Target: DUF6686 family protein, from Fulvivirga
Target sequence: MNCNIETLIVTKNGAITQCRDCQRIGFTFKNLLIGFDPDQFVGFGRFLSRINFEKHCIRHSAKPPYLIINTCHHDIQFALFREEFEEFRDMAQQAKLMLEVLGILGPC

Starting design, an antibody Fv with heavy chain (H:) and light chain (L:): VH: QVQLVESGGGLVKPGGSLRLSCAASGFTISSNVMNWVRQAPGKGLEWVGRIYTKGRKYTTDHAAPVKGRFAISRDDSENTLYLQMNSLKTEDTAVYYCTTALRGYDGDKPTVVAVWGQGTMVTVSS VL: DIQMTQSPSSLSASVGDRVTITCRAGQSIEKLLNWYQQKPGKAPKLLIYAASILQSGVPSRFSGSGSGTDFTLTISSLQREDFATYYCQQFSGLPSFGGGTKVEIK

Co-folded model of the target and the binder:
Amino acid sequence: MNCNIETLIVTKNGAITQCRDCQRIGFTFKNLLIGFDPDQFVGFGRFLSRINFEKHCIRHSAKPPYLIINTCHHDIQFALFREEFEEFRDMAQQAKLMLEVLGILGPC
Amino acid sequence: QVQLVESGGGLVKPGGSLRLSCAASGFTISSNVMNWVRQAPGKGLEWVGRIYTKGRKYTTDHAAPVKGRFAISRDDSENTLYLQMNSLKTEDTAVYYCTTALRGYDGDKPTVVAVWGQGTMVTVSS
Amino acid sequence: DIQMTQSPSSLSASVGDRVTITCRAGQSIEKLLNWYQQKPGKAPKLLIYAASILQSGVPSRFSGSGSGTDFTLTISSLQREDFATYYCQQFSGLPSFGGGTKVEIK
Repeated sequence: MNCNIETLIVTKNGAITQCRDCQRIGFTFKNLLIGFDPDQFVGFGRFLSRINFEKHCIRHSAKPPYLIINTCHHDIQFALFREEFEEFRDMAQQAKLMLEVLGILGPC
Repeated sequence: QVQLVESGGGLVKPGGSLRLSCAASGFTISSNVMNWVRQAPGKGLEWVGRIYTKGRKYTTDHAAPVKGRFAISRDDSENTLYLQMNSLKTEDTAVYYCTTALRGYDGDKPTVVAVWGQGTMVTVSS
Repeated sequence: DIQMTQSPSSLSASVGDRVTITCRAGQSIEKLLNWYQQKPGKAPKLLIYAASILQSGVPSRFSGSGSGTDFTLTISSLQREDFATYYCQQFSGLPSFGGGTKVEIK
């Protein structure tokens, strides 16, 4: 099976892609790539949209505030400064919107 | 040079049946959700139904006025979409379009490209 | 089914005019709305998808705005080739179109 990768969005620090053949979504941010099935991706995007950076960030005297985002692997997390989180969240929302315009997400 | 071409329209009596075809060229329909849209003479656009990809098990949705009377199918190996219309009524008289949204690019920027056929006329009249 | 109310049903305008067309959804559809242009005897042409994103090749005089229930298509300076019928379409639920707006030369 050849995986024809198509890009849904590209930003300064990453990209979100989808394989035309298997429908898997790749979310690359900086040096990390996470794979999703479409329904998992939608759930992840919804989770991101509910986050209040000011309420949930970690404040440390030696660094700017940062937000921890869990991945599907409990030992691997993103640590994102405000601007990075905003880019990360917005990427997910724009990719979701593209998938909806294309009609791919389907019922449920 | 992507293209959709509808065929199979014509004159049919109320209660009759007709099958429309939509042939795609320049792209494969296998990874695309396909839609039927109709337009009665002098009237607005009306969505008729859609069929999803193999990955969504070819599920279909239909507009209420046609549910139970129309059936959408596809043959990905023939790159063709179908609309089976049964129990036709005079209010089904319209130009029928097939349409889909494709992924496109403007430079490196991803975009959406809509593809519409030219339409095929279905006239339901005694 | 999500009802789409499009207004006005028709309008007359001159080249250079600013034209505004509105659609109202019966419930929130977020940004899940497209705008189409249709000329007589032709298939619809996508202008704007996801409420505000211009399709490639569409002139910048076209813009879309709105989220939730109220949406607007604006043509900032109407050109001779813009005389057509315009439709909104929601795709939050089963797709449905607005009733259309015919833009005619004055």

Every structure and every outcome below is computed: what is given is a predicted change in binding, not a measured one. Residues are numbered sequentially along each chain, not by an antibody scheme.

## Mutant 1: L:F91K

Problem. L:F91 sits in CDR-L3. Claim: the L:F91K mutant is a better binder than the incumbent, which here is the starting design. Agree or disagree?

Solution. Disagree; it is predicted to bind far worse. In the incumbent, the aromatic ring of L:F91 packs against the target's E100 and V101. The lysine that replaces it has no reliably modelled position, so its own contacts can't be read. A likely reason for the loss is that a charged, flexible chain is a poor substitute for a greasy ring beside V101. The incumbent stays.

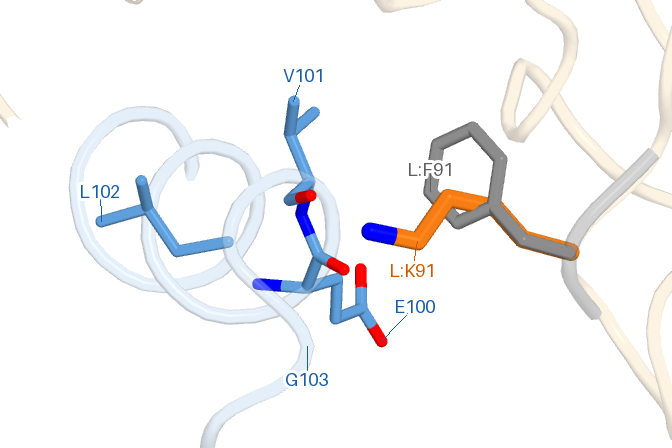
L:F91K, with the old side chain in gray, the new one in orange and the target's E100, V101, L102 and G103 in blue; the mutant is laid onto the earlier design's pose. The close-ups each come from a single predicted structure, whose polar contacts are dashed; the description keeps to bonds found in a majority of the models.

## Mutant 2: H:L102G with L:F91L

Problem. Two replacements come together: H:L102G in CDR-H3 and L:F91L in CDR-L3. Does this mutant represent an improvement in binding to the target?

Solution. No; predicted binding is neither better nor worse. H:L102 makes only marginal contact with the target's L102, and glycine does the same. L:L91 keeps the contact with V101 but gives up E100, while L:K31 newly packs against L97. Leucine is still greasy, which may be why the light chain copes, though the pair can't show what each replacement does alone. The incumbent stays.

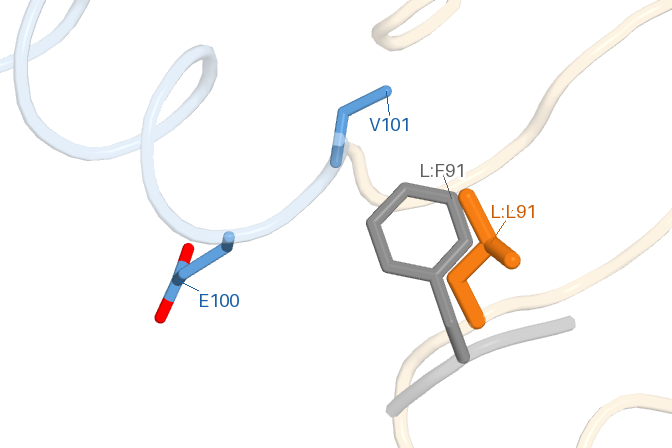
L:F91L beside the target's E100 and V101.

## Mutant 3: H:Y105K

Problem. H:Y105 lies in CDR-H3. Does binding survive H:Y105K intact?

Solution. Yes, intact, according to the prediction: the mutant ranks about level with the incumbent. That is a little surprising, because H:Y105 hydrogen-bonds to the backbone of the target's T7, and H:K105 has no lasting contact with the target at all. The inference is that this one hydrogen bond contributes little in the starting design. The incumbent stays.

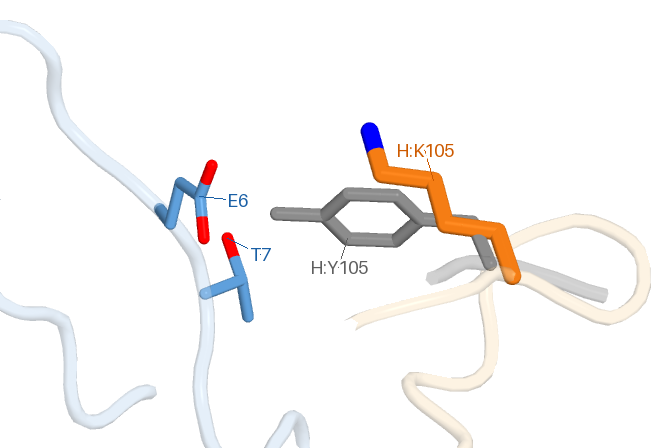
H:Y105K beside the target's E6 and T7.

## Mutant 4: L:F91Y

Problem. Back at CDR-L3, tyrosine replaces phenylalanine, adding a single hydroxyl group to the ring. Is L:F91Y a neutral change as far as binding goes?

Solution. No, it's detrimental, and by a large predicted margin. L:F91 packs on E100 and V101; the model can't place L:Y91 with confidence. Since the ring itself is kept, the added polar hydroxyl is the natural suspect: it may be unwelcome in a spot that suits a purely nonpolar side chain. The incumbent stays.

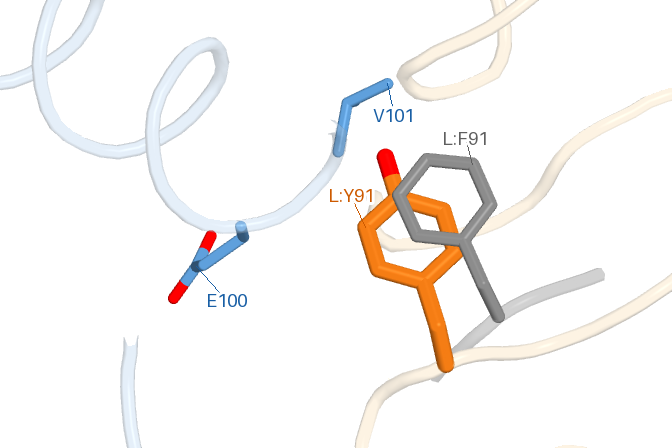
L:F91Y beside the target's E100 and V101.

## Mutant 5: H:L102I

Problem. H:L102, in CDR-H3, is replaced by isoleucine, a side chain of the same size and character. Should H:L102I be avoided?

Solution. Not necessarily; it is predicted to be neutral. The leucine only grazes the target's L102, and so does the isoleucine. Swapping one greasy chain for another where there is so little contact would be expected to change little. The incumbent stays.

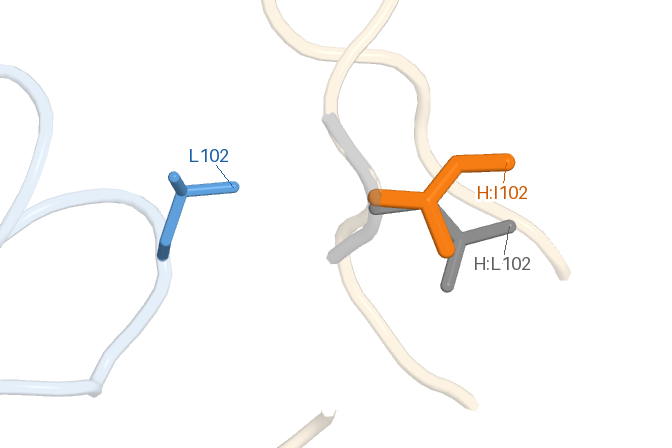
H:L102I beside the target's L102.

## Mutant 6: H:L102V with L:F91V

Problem. Valine goes in at two places, H:L102V in CDR-H3 and L:F91V in CDR-L3. Claim: this mutant is a better binder than the incumbent. Agree or disagree?

Solution. Disagree; it is predicted to bind worse. Neither valine has a dependable modelled position, whereas L:F91 packs on E100 and V101 and H:L102 has only a marginal contact to lose. Valine is greasy but much smaller than phenylalanine, so it may fill the light-chain site poorly. The two replacements were made together, so that remains a suspicion. The incumbent stays.

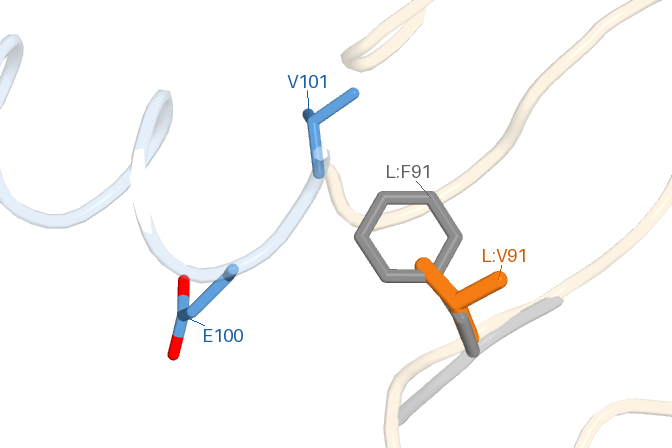
L:F91V beside the target's E100 and V101, laid onto the earlier design's pose.

## Mutant 7: H:V33Q with H:A101K

Problem. H:V33Q falls in CDR-H1 and H:A101K in CDR-H3. Does this mutant represent an improvement in binding to the target?

Solution. Yes, a predicted improvement. H:V33 packs on the target's G103; H:Q33 keeps that contact and adds a hydrogen bond to the G103 backbone. H:A101 packs on the target's L102, while the longer H:K101 packs on V101 instead. Glutamine's polar group can bond where valine cannot, which plausibly helps, but the pair doesn't reveal how the credit divides. Both replacements carry forward in the new incumbent.

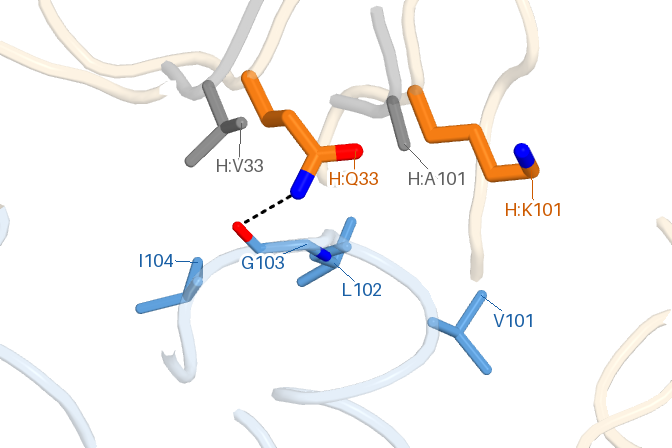
H:V33Q and H:A101K beside the target's V101, L102, G103 and I104.

## Mutant 8: H:R103F

Problem. In CDR-H3, a charged arginine gives way to an aromatic phenylalanine. Does binding survive H:R103F intact?

Solution. Yes, and it is predicted to improve. In the incumbent, H:R103 packs on E6 and L8 and hydrogen-bonds to the T7 backbone. H:F103 loses that bond but still packs on E6 and L8, and adds the target's L102 and I104. Nearby, H:K101 now also touches L102, and H:Y105 gains a hydrogen bond to E6. The likely reason is that a greasy ring suits a neighborhood of L8, L102 and I104 better than a charge does. H:F103 joins the incumbent.

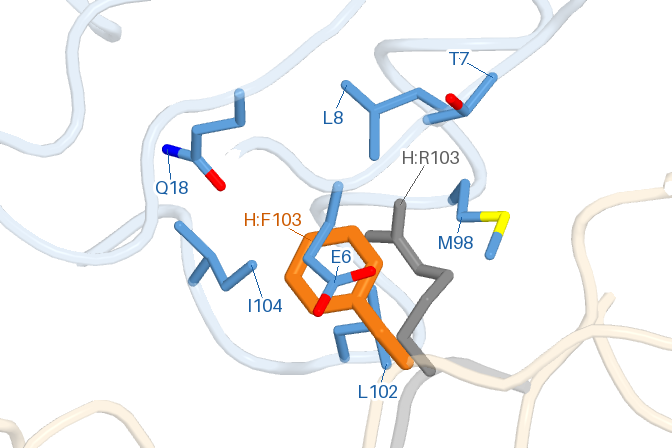
H:R103F beside the target's E6, T7, L8, Q18, M98, L102 and I104.

## Mutant 9: H:R56K with H:P110N

Problem. H:R56K is in CDR-H2 and H:P110N in CDR-H3. Is this pair a neutral change as far as binding goes?

Solution. No, it's detrimental, with a large predicted loss. H:K56 still packs on G106, as the arginine does. H:P110 packs on T7, L8 and M98, but H:N110 keeps only T7. H:T59 gains P107, while H:K101 loses L102, H:F103 loses I104 and H:Y105 loses its bond to E6. A polar asparagine is probably a poor match for L8 and M98, although the joint test can't clear H:R56K. The incumbent stays.

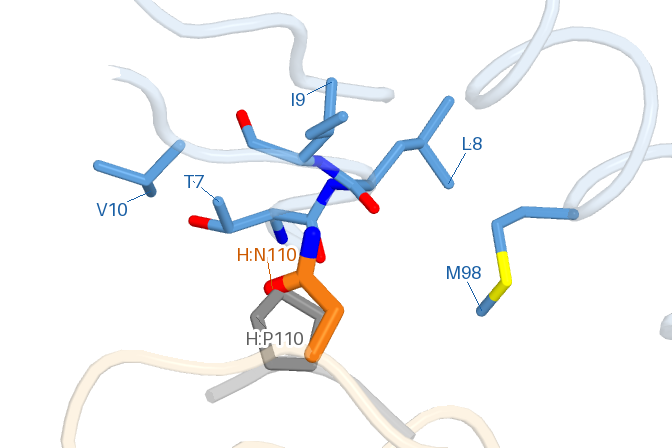
H:P110N beside the target's T7, L8, I9, V10 and M98.

## Mutant 10: H:L102D

Problem. H:L102 still barely meets the target. Here an acidic aspartate replaces it. Should H:L102D be avoided?

Solution. No, it is predicted to boost binding. H:D102 forms a salt bridge with the target's R20, where the leucine has only a marginal contact with the target's L102. H:S31 also hydrogen-bonds to R20 in this model, and H:R56 to the I104 backbone, while H:K101 gives up the target's L102. Opposite charges attract, so pairing an acid with R20 is the probable source of the gain. H:D102 joins the incumbent.

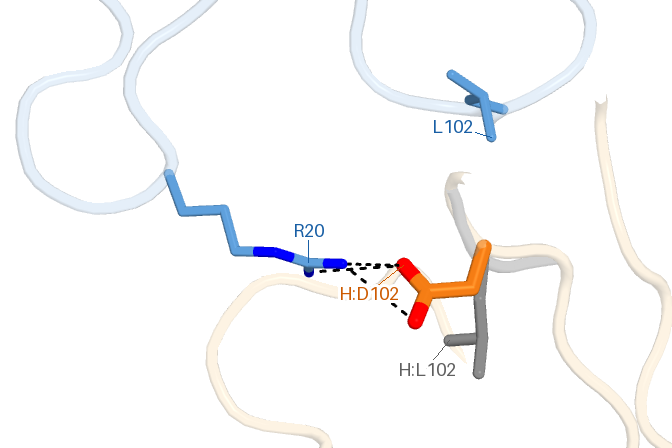
H:L102D beside the target's R20 and L102.

## Mutant 11: L:Y49L

Problem. L:Y49 is a framework residue that touches the target. Claim: the L:Y49L mutant is a better binder than the incumbent. Agree or disagree?

Solution. Disagree; it is predicted to bind worse. Tyrosine and leucine both pack on the target's V101, so the listed contacts don't account for the drop. Losing the aromatic ring may matter, since leucine offers less surface. The incumbent stays.

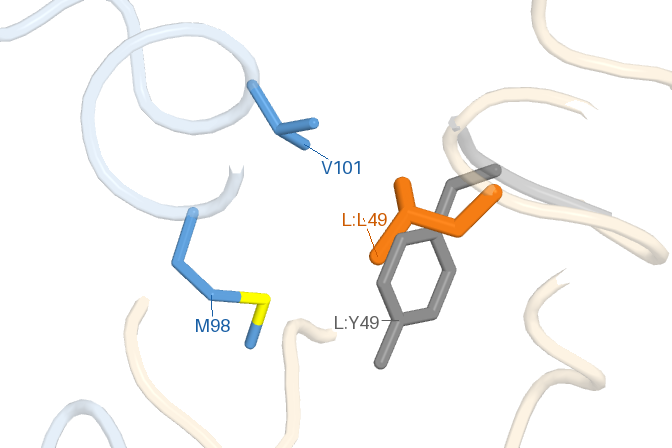
L:Y49L beside the target's M98 and V101.

## Mutant 12: H:G55A

Problem. H:G55, in CDR-H2, has no lasting contact with the target. Does H:G55A represent an improvement in binding to the target?

Solution. No; predicted binding is neither better nor worse. H:A55 does pick up a contact with the target's Q23, but a lone methyl group against a polar residue probably offers little. The incumbent stays.

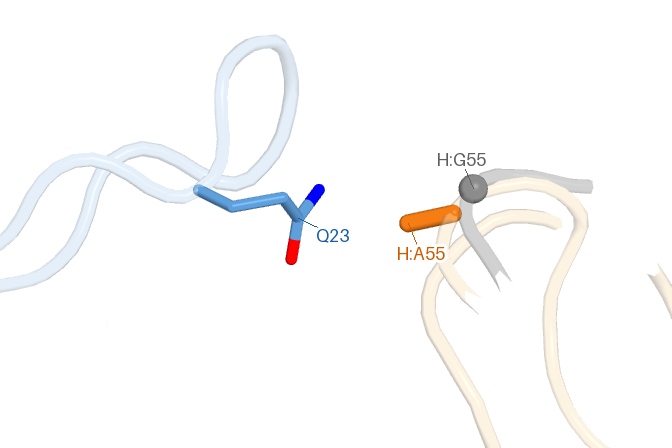
H:G55A beside the target's Q23.

## Mutant 13: L:Y49W

Problem. The same framework position now receives a larger aromatic. Does binding survive L:Y49W intact?

Solution. Yes, intact, by prediction. L:Y49 packs on V101; L:W49 keeps that contact and adds M98. The extra contact brings no predicted gain, but tryptophan preserves the aromatic character that leucine lacks, which may be why it holds level. The incumbent stays.

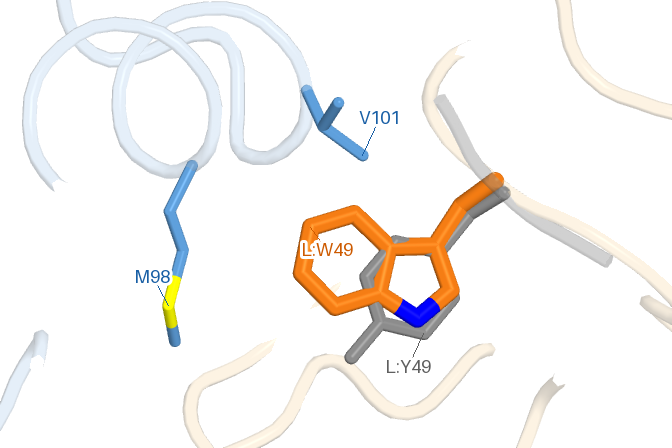
L:Y49W beside the target's M98 and V101.

## Mutant 14: H:T59W with L:Y49W

Problem. H:T59W, in CDR-H2, is combined with L:Y49W. Is the pair a neutral change as far as binding goes?

Solution. Yes, neutral, by prediction. H:W59 packs on the target's P107, just as the threonine does, and L:W49 again touches M98 as well as V101. Added aromatic bulk seems to be tolerated at both places without being rewarded. The incumbent stays.

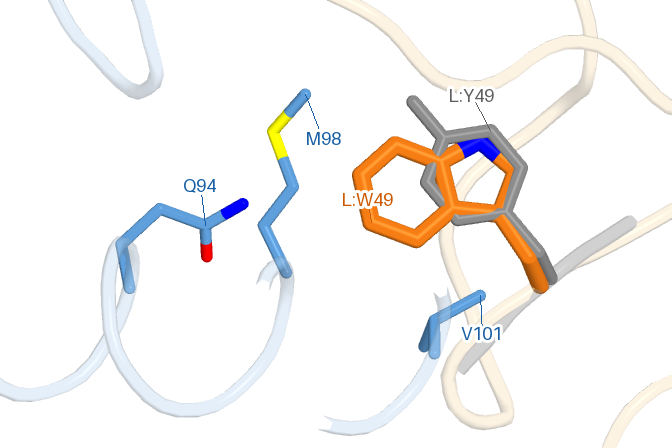
L:Y49W, from the double mutant, beside the target's Q94, M98 and V101.

## Mutant 15: H:T59W

Problem. Now H:T59W stands alone. Should it be avoided?

Solution. Not necessarily; it is predicted to be neutral. Threonine and tryptophan both pack on P107, and no new target residue is reached, which fits the unchanged result. The incumbent stays.

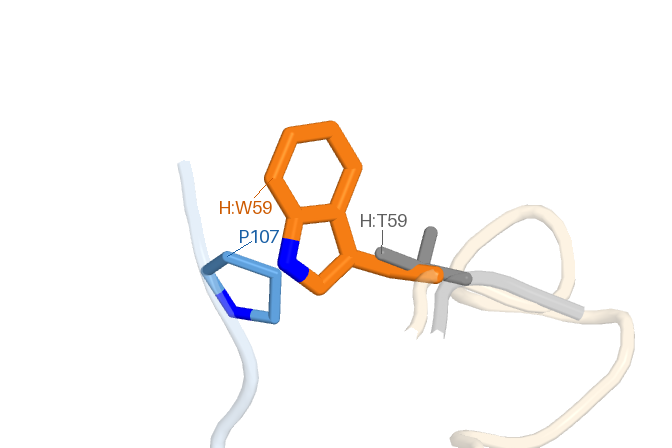
H:T59W beside the target's P107.

## The overall best

The best design is the mutant 10 incumbent, carrying H:V33Q, H:A101K, H:L102D and H:R103F. It is predicted to bind far better than the starting design.

Final design: VH: QVQLVESGGGLVKPGGSLRLSCAASGFTISSNQMNWVRQAPGKGLEWVGRIYTKGRKYTTDHAAPVKGRFAISRDDSENTLYLQMNSLKTEDTAVYYCTTKDFGYDGDKPTVVAVWGQGTMVTVSS VL: DIQMTQSPSSLSASVGDRVTITCRAGQSIEKLLNWYQQKPGKAPKLLIYAASILQSGVPSRFSGSGSGTDFTLTISSLQREDFATYYCQQFSGLPSFGGGTKVEIK

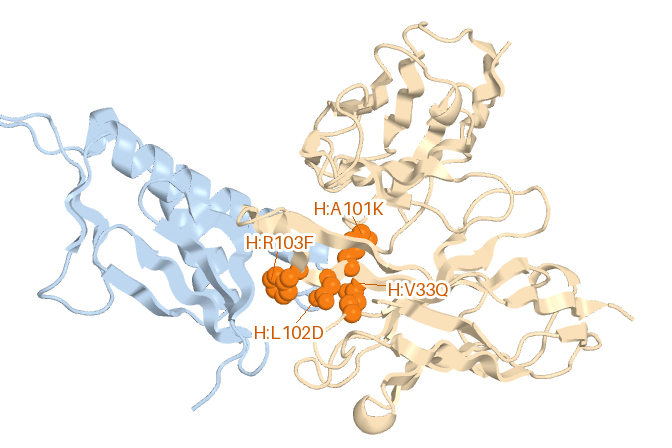
The whole final complex, with the target in pale blue, the binder in pale orange and the side chains that differ from the start as orange spheres.

## What this target wants from a binder

The predictions favor a mostly greasy interface with a few well-placed polar contacts. CDR-H3 carries much of it. Position H:103 favors an aromatic, nonpolar side chain against L8, L102 and I104. H:102 favors an acid that can pair with R20; glycine and isoleucine there bring no gain, though glycine was tested only in a pair. H:P110 is best kept, since its asparagine replacement came with a heavy loss, albeit alongside H:R56K. In CDR-H1, glutamine at H:33 looks useful for bonding to the G103 backbone, but it was only tried together with H:A101K.

On the light chain, L:91 wants a nonpolar side chain of good size against E100 and V101. Phenylalanine serves; leucine holds level in a pair; lysine and tyrosine are best avoided, and valine is doubtful. L:49 wants an aromatic: tyrosine or tryptophan, not leucine.

Extra bulk at H:59 or a methyl at H:55 buys nothing in these predictions. H:Y105 could be replaced by lysine in the starting design, but it gains a bond to E6 later and wasn't retested, so its present value is open. One untested concern remains: L:E30 sits close to the target's E100, and two like charges so near each other would be expected to repel.